# Fitting a minibinder to a BrnT family toxin

A surface that mixes charge with grease poses an awkward chemical problem. A binder has to cover the hydrophobic side chains without stranding the charged ones away from water. Our target, a BrnT family toxin from Moraxella, offers such a site, with leucines and lysines on a helical stretch and arginines and acidic residues on nearby strands and loops.

The target sequence is: MNQTHIINDITFEWDSNKALLISKTHGVTFQECATILFNPTTITKQDYRDYGERRFISTGCSDKARILTVVWTERYDKIRLITGFLASKDQIKEFYYG

The starting binder, 78 residues long, is: NEAFDAFLAALARLRRDPDARTRDAFVDAAMAALADVLRRRPDLPEEEEQRILRVANRLDGLKYDPDEVERFLRRFAQ

Predicted structure:
Amino acid sequence: MNQTHIINDITFEWDSNKALLISKTHGVTFQECATILFNPTTITKQDYRDYGERRFISTGCSDKARILTVVWTERYDKIRLITGFLASKDQIKEFYYG
Amino acid sequence: NEAFDAFLAALARLRRDPDARTRDAFVDAAMAALADVLRRRPDLPEEEEQRILRVANRLDGLKYDPDEVERFLRRFAQ
């Protein structure tokens, strides 16, 4: 079931079932994940695996001062959040030193 | 139940036409079925909850065997 949220005039969407699962598996919410996309220091790379759509992977600092990795895609006028988790030690190194 | 039936339909489509679209639909249906179990059974022992979450992690990382996912979800179909 898709949920739609507007944050800083940007429309985000995510699946409510996925939101429940990542909260339990990764200890993050999609609300927090969205906040890294407004941080100008966030590093974004394209995921070139064939998903039938273009996907992006961002690593950045959230509004709770945590470094997250977020997978997302563009849908017309929305950003769809696909998953998110606390960045690995290697991703944190890349964020700070890469 | 409805979530499991939807999962079986997605699995049948994946087996018939394996491509990126049917894989995404399968993962979405499997995730929905796992979430449905957690919602229906807040009383599950911690060990069982962790097993569900491990399957969800494998689906999220695309490290799954569809037949194993089916066998796992059948345990909760009743």

Every structure and binding effect described here is a computational prediction, not a measurement. Each trial replaces residues in the best binder so far, called the template, and is judged against it.

## Glu49Leu and Asp60Asn

On the binder's third helix, Glu49 forms a salt bridge with target Lys24. Asp60 forms another with target Lys18 and hydrogen-bonds to target Thr83. Is predicted binding preserved with Glu49Leu and Asp60Asn?

No, it's reduced, and the variant has no reliable placement. Losing negative charge opposite a lysine may be responsible, but neither replacement can be blamed alone.

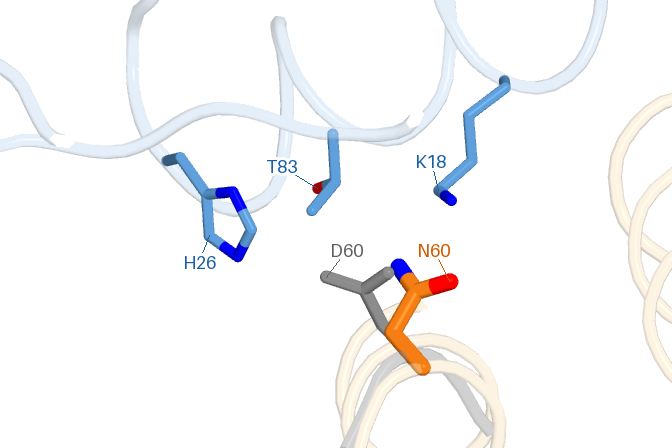
Asp60Asn, overlaid on the template's pose near target Lys18, His26 and Thr83, with the old side chain gray, the new one orange and target residues blue. In every panel, a dashed line is a polar contact in that particular model; a bond that most other predictions lack is treated as absent in the text.

## Asp28Glu and Met31Tyr

On the second helix, Asp28 has no lasting contact, while Met31 rests against target Lys18 and Leu21. What would you expect Asp28Glu and Met31Tyr to do?

They are predicted to strengthen binding, and the variant becomes the template. Tyr31 keeps both contacts and reaches target Asp15, which Glu28 also approaches despite their like charges. The binder shifts, giving Asp60 a backbone hydrogen bond with target Arg55 and costing Asp24 its salt bridge there. The broad ring may cover the surface better, though credit belongs to the pair.

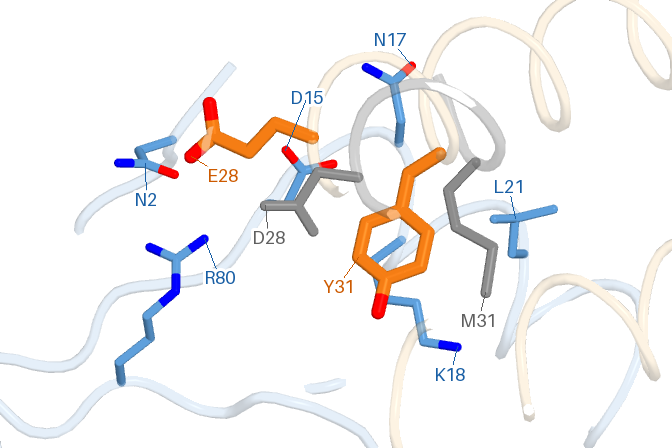
Met31Tyr and Asp28Glu with target Asp15, Lys18, Leu21 and Arg80.

## Arg39Glu and Leu62Lys

Second-helix Arg39 hydrogen-bonds to target Asn17 and touches target Leu20. Leu62, in a loop, leans on target Tyr51. With Arg39Glu and Leu62Lys, would binding suffer?

Yes, in the prediction. Glu39 loses the hydrogen bond, and Glu49 loses its salt bridge. Lys62 bonds to the backbone of target Tyr51 but brings positive charge near target Arg55, plausibly adding to the cost.

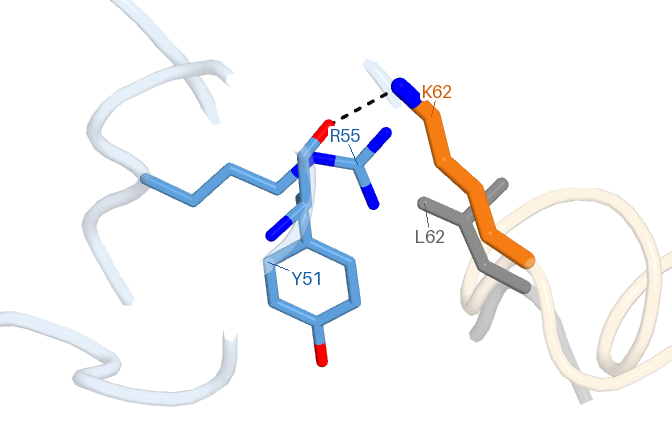
Leu62Lys with target Tyr51 and Arg55.

## Asp24Trp

Second-helix Asp24 now only grazes target Arg75. Up, down or flat: predicted binding after Asp24Trp?

Flat, so the template stays. The large ring merely brushes target Glu53, apparently finding little to bury itself against.

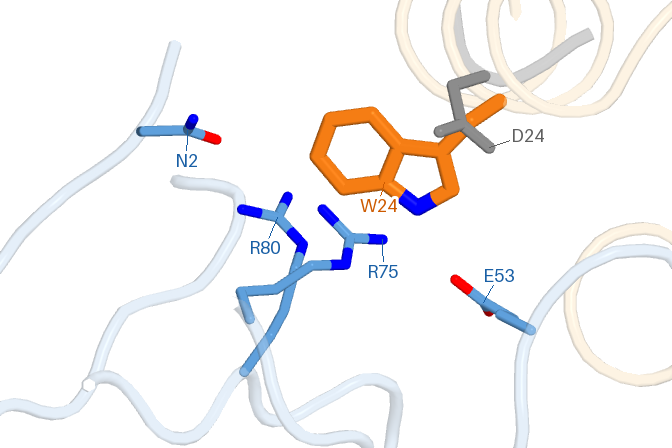
Asp24Trp with target Glu53, Arg75 and Arg80.

## Ala32Tyr and Leu34Val

In the second helix, Ala32 skims target Asn17 and Leu34 packs against target Leu21. Would Ala32Tyr with Leu34Val make a stronger or weaker binder?

Much weaker, by prediction, with no dependable pose. Tyrosine may crowd the interface, or the shorter valine may leave a gap.

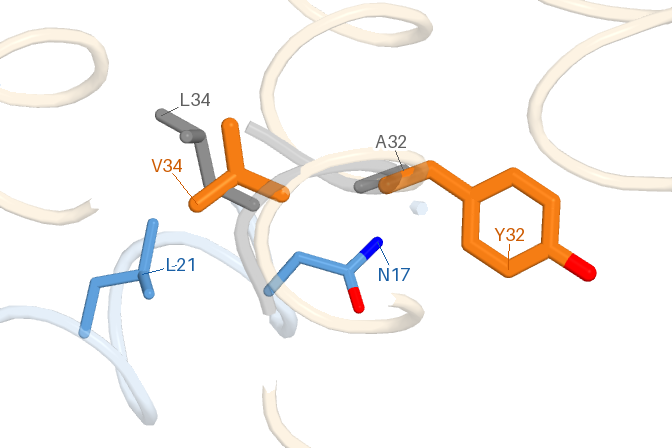
Leu34Val and Ala32Tyr with target Asn17 and Leu21.

## Glu49Arg

This replacement reverses the charge of Glu49, the partner of target Lys24. Is modelled binding preserved?

Yes, essentially, and the template is unchanged. Arg49 makes scant contact with the lysine. The lost salt bridge seems to be worth little, perhaps because water competes for both charges.

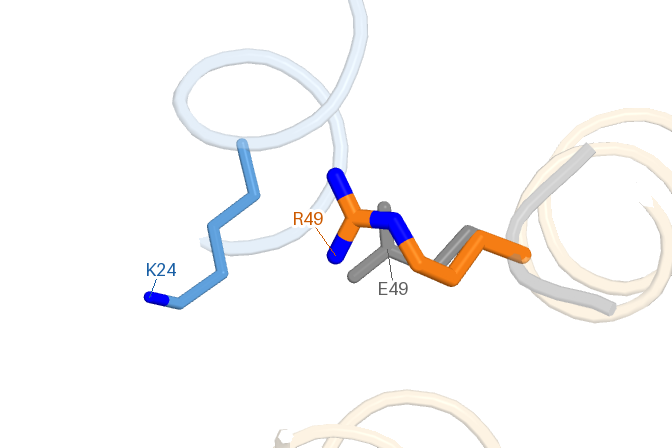
Glu49Arg with target Lys24.

## Leu34Arg and Ala56Val

Leu34 sits against target Leu21, and third-helix Ala56 lightly touches target Lys18 and Leu21. What should we expect from Leu34Arg and Ala56Val?

A large drop in predicted binding, with no trustworthy placement. Arginine puts charge beside a hydrophobic residue, and branched valine may fit poorly between helices. Either could be the cause.

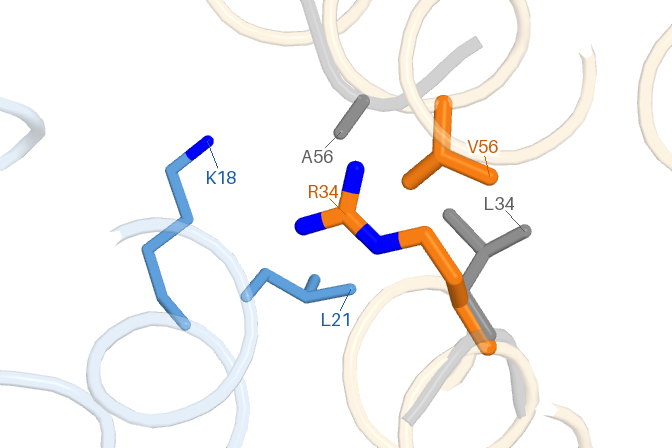
Leu34Arg and Ala56Val, overlaid on the template's pose near target Lys18 and Leu21.

## Asp60Trp

Asp60 has its salt bridge to target Lys18 and its backbone hydrogen bond with target Arg55. Would Asp60Trp hurt binding?

Yes, badly, according to the prediction, and the pose becomes uncertain. Tryptophan cannot balance the lysine's charge, which may explain the loss.

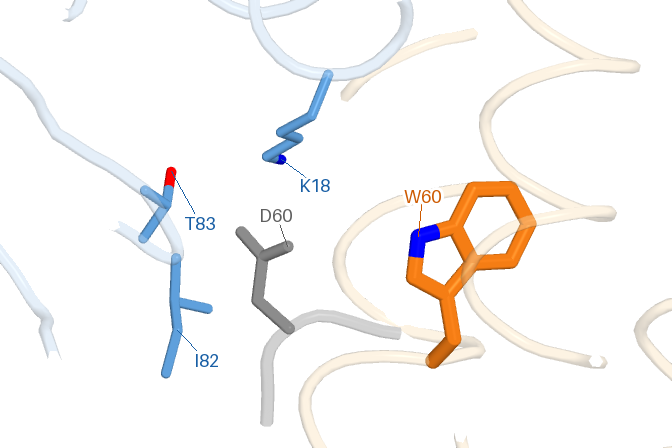
Asp60Trp, overlaid on the template's pose near target Lys18, Ile82 and Thr83.

## Ala32Tyr and Asp60Gln

Ala32Tyr enlarges the residue beside target Asn17, while Asp60Gln gives target Lys18 a neutral polar neighbor in place of an acid. Does predicted binding go up, down or stay flat?

Sharply down, with no convincing pose. Polarity may be no substitute for charge, although the tyrosine confounds that reading.

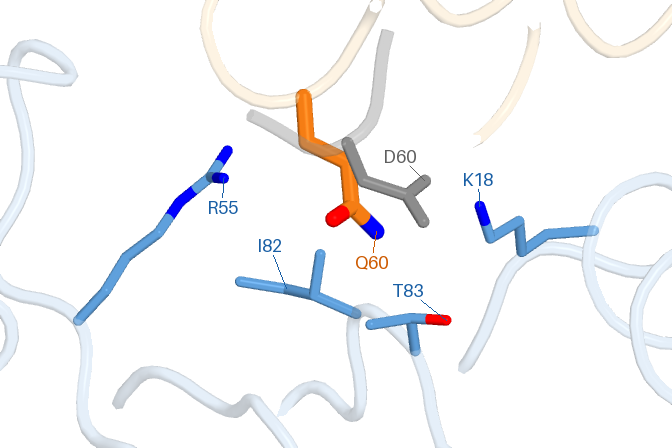
Asp60Gln with target Lys18, Arg55, Ile82 and Thr83.

## Asp60Gly

Asp60Gly removes the side chain that pairs with target Lys18 altogether. Is the result stronger or weaker?

Far weaker in the model, again without a reliable pose. Glycine can loosen a helix, but since large, small and polar substitutes all appear in poorer variants, the missing carboxylate is the simplest shared explanation.

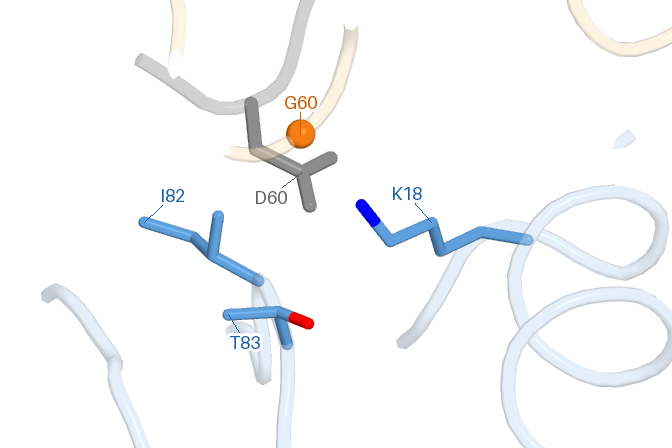
Asp60Gly with target Lys18, Ile82 and Thr83.

## Asp24Glu

Asp24Glu lengthens the acid that just reaches target Arg75. Is predicted binding preserved?

Yes, at about the same level, so the template stands. Glu24 forms a salt bridge with that arginine, and binder Leu53 and Ala56 gain packing. These new contacts bring no clear benefit.

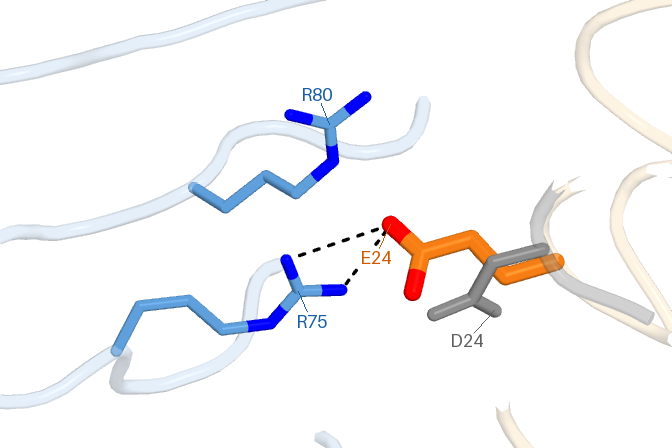
Asp24Glu with target Arg75 and Arg80.

## Asn57Pro

Asn57, in the third helix, has no persistent contact with the target. What, if anything, would Asn57Pro do?

It is predicted to weaken binding greatly, leaving the placement unresolved. Proline lacks the backbone NH that a helix needs, so it probably distorts the segment carrying Asp60.

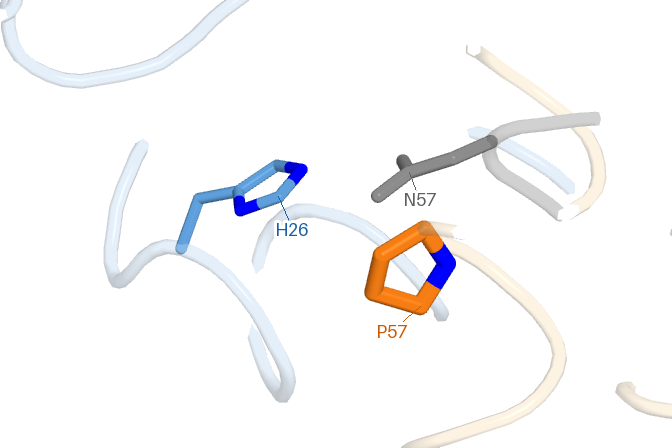
Asn57Pro with target His26.

## Ala35Asn

Second-helix Ala35 nestles against target Asn17. Would binding suffer with Ala35Asn?

Yes, severely in the prediction, with no settled pose. Asparagine's polar amide may be a poor match for the nearby target Leu20 and Leu21.

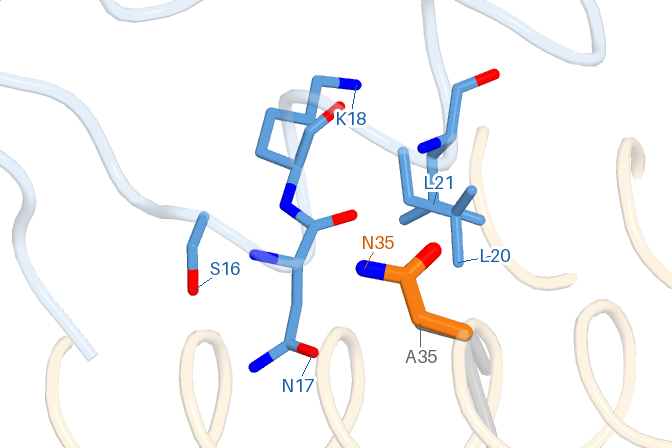
Ala35Asn, overlaid on the template's pose near target Asn17, Leu20 and Leu21.

## Glu28Asp and Leu62Tyr

Glu28 lies near the like-charged target Asp15, and Leu62 contacts target Tyr51. Up, down or flat: predicted binding after Glu28Asp and Leu62Tyr?

Down. Tyr62 keeps the packing and hydrogen-bonds to target Arg55, but Asp60 loses its backbone bond to that residue, and Asp28 has no regular partner. The tyrosine may be trading away a more useful interaction, or the shorter acid may be at fault.

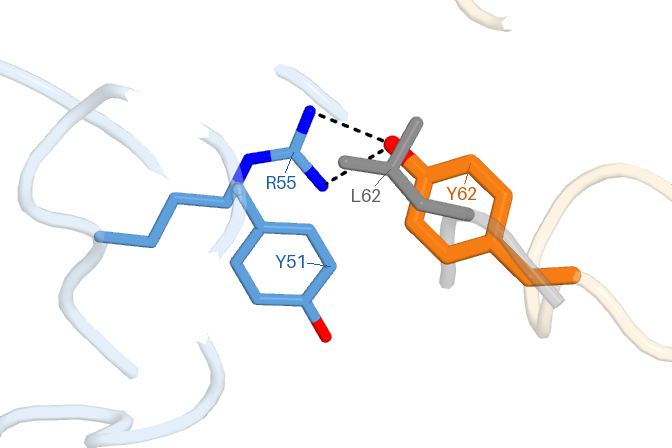
Leu62Tyr with target Tyr51 and Arg55.

## Asn57Asp and Leu62Pro

Asn57 has no regular partner, while Leu62 rests on target Tyr51. Would Asn57Asp with Leu62Pro make a stronger or weaker binder?

Much stronger, by prediction, and this becomes the template. Asp57 forms a salt bridge with target Lys18 and a hydrogen bond to target His26, while Pro62 packs against target Arg49 and Tyr51. A second acid may hold the lysine more firmly, and proline may stiffen the loop, but their contributions cannot be separated.

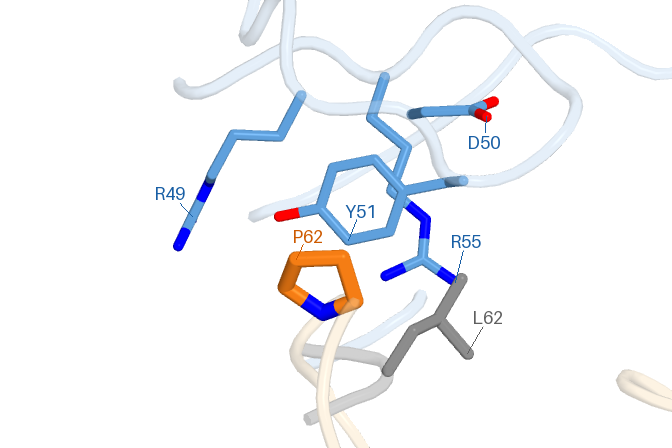
Leu62Pro with target Arg49, Asp50, Tyr51 and Arg55.

## Ala20Val and Tyr31Phe

Second-helix Ala20 grazes target Gly52, and Tyr31 covers target Lys18 and Leu21. Is predicted binding preserved with Ala20Val and Tyr31Phe?

No, it's reduced. Phe31 keeps the packing, but Val20 finds no lasting contact. Glu28 loses a salt bridge it has in the template with target Arg80, and Asp60 loses its hydrogen bond to target Thr83. The tyrosine hydroxyl may help position the binder, though valine could equally be responsible.

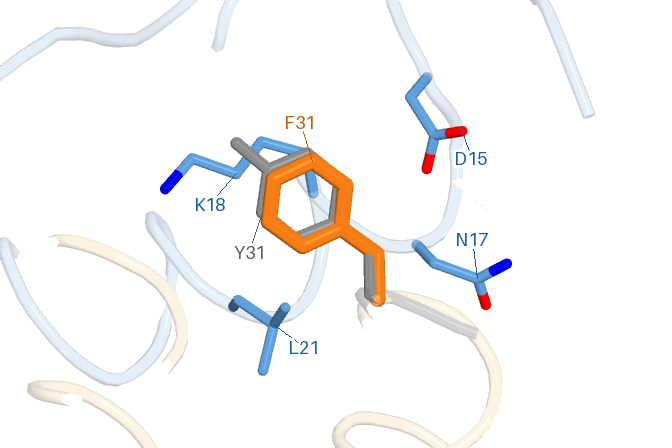
Tyr31Phe with target Asp15, Asn17, Lys18 and Leu21.

## Ala35Val

Ala35 still packs against target Asn17. What would you expect Ala35Val to do?

It is predicted to strengthen binding, and the replacement is kept. Val35 touches target Asn17, Leu20 and Leu21, and Ala56 gains a backbone hydrogen bond with target Lys18. Since asparagine fares poorly here, the extra bulk probably helps because it is hydrophobic.

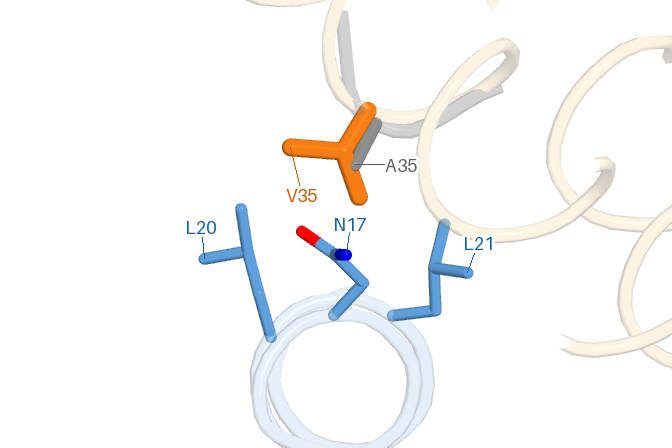
Ala35Val with target Asn17, Leu20 and Leu21.

## What this target wants from a binder

The best design carries Asp28Glu, Met31Tyr, Ala35Val, Asn57Asp and Leu62Pro. It is predicted to bind far better than the start, with a confidently modelled interface.

Its sequence is: NEAFDAFLAALARLRRDPDARTRDAFVEAAYAALVDVLRRRPDLPEEEEQRILRVADRLDGPKYDPDEVERFLRRFAQ

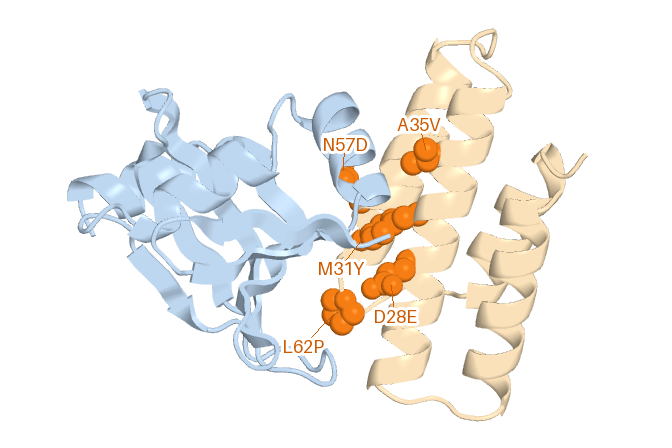
The final complex, with the target pale blue, the binder pale orange and side chains that differ from the start as orange spheres.

The predictions favor acids around target Lys18 beside a hydrophobic cover for target Leu20 and Leu21. Binder Asp60 and Val35 have the clearest individual support, and Leu38 and Leu53 add packing on target Lys24. Asp57 with Pro62, and Glu28 with Tyr31, are favored as pairs. Positions 24 and 49 tolerate quite different side chains despite their salt bridges.

The predictions argue against removing the acid at 60, putting proline within the third helix at 57, or placing a polar amide at 35. On evidence from paired replacements only, they also discourage bulk at 32 or 56, replacing Leu34, and positive charge at 62.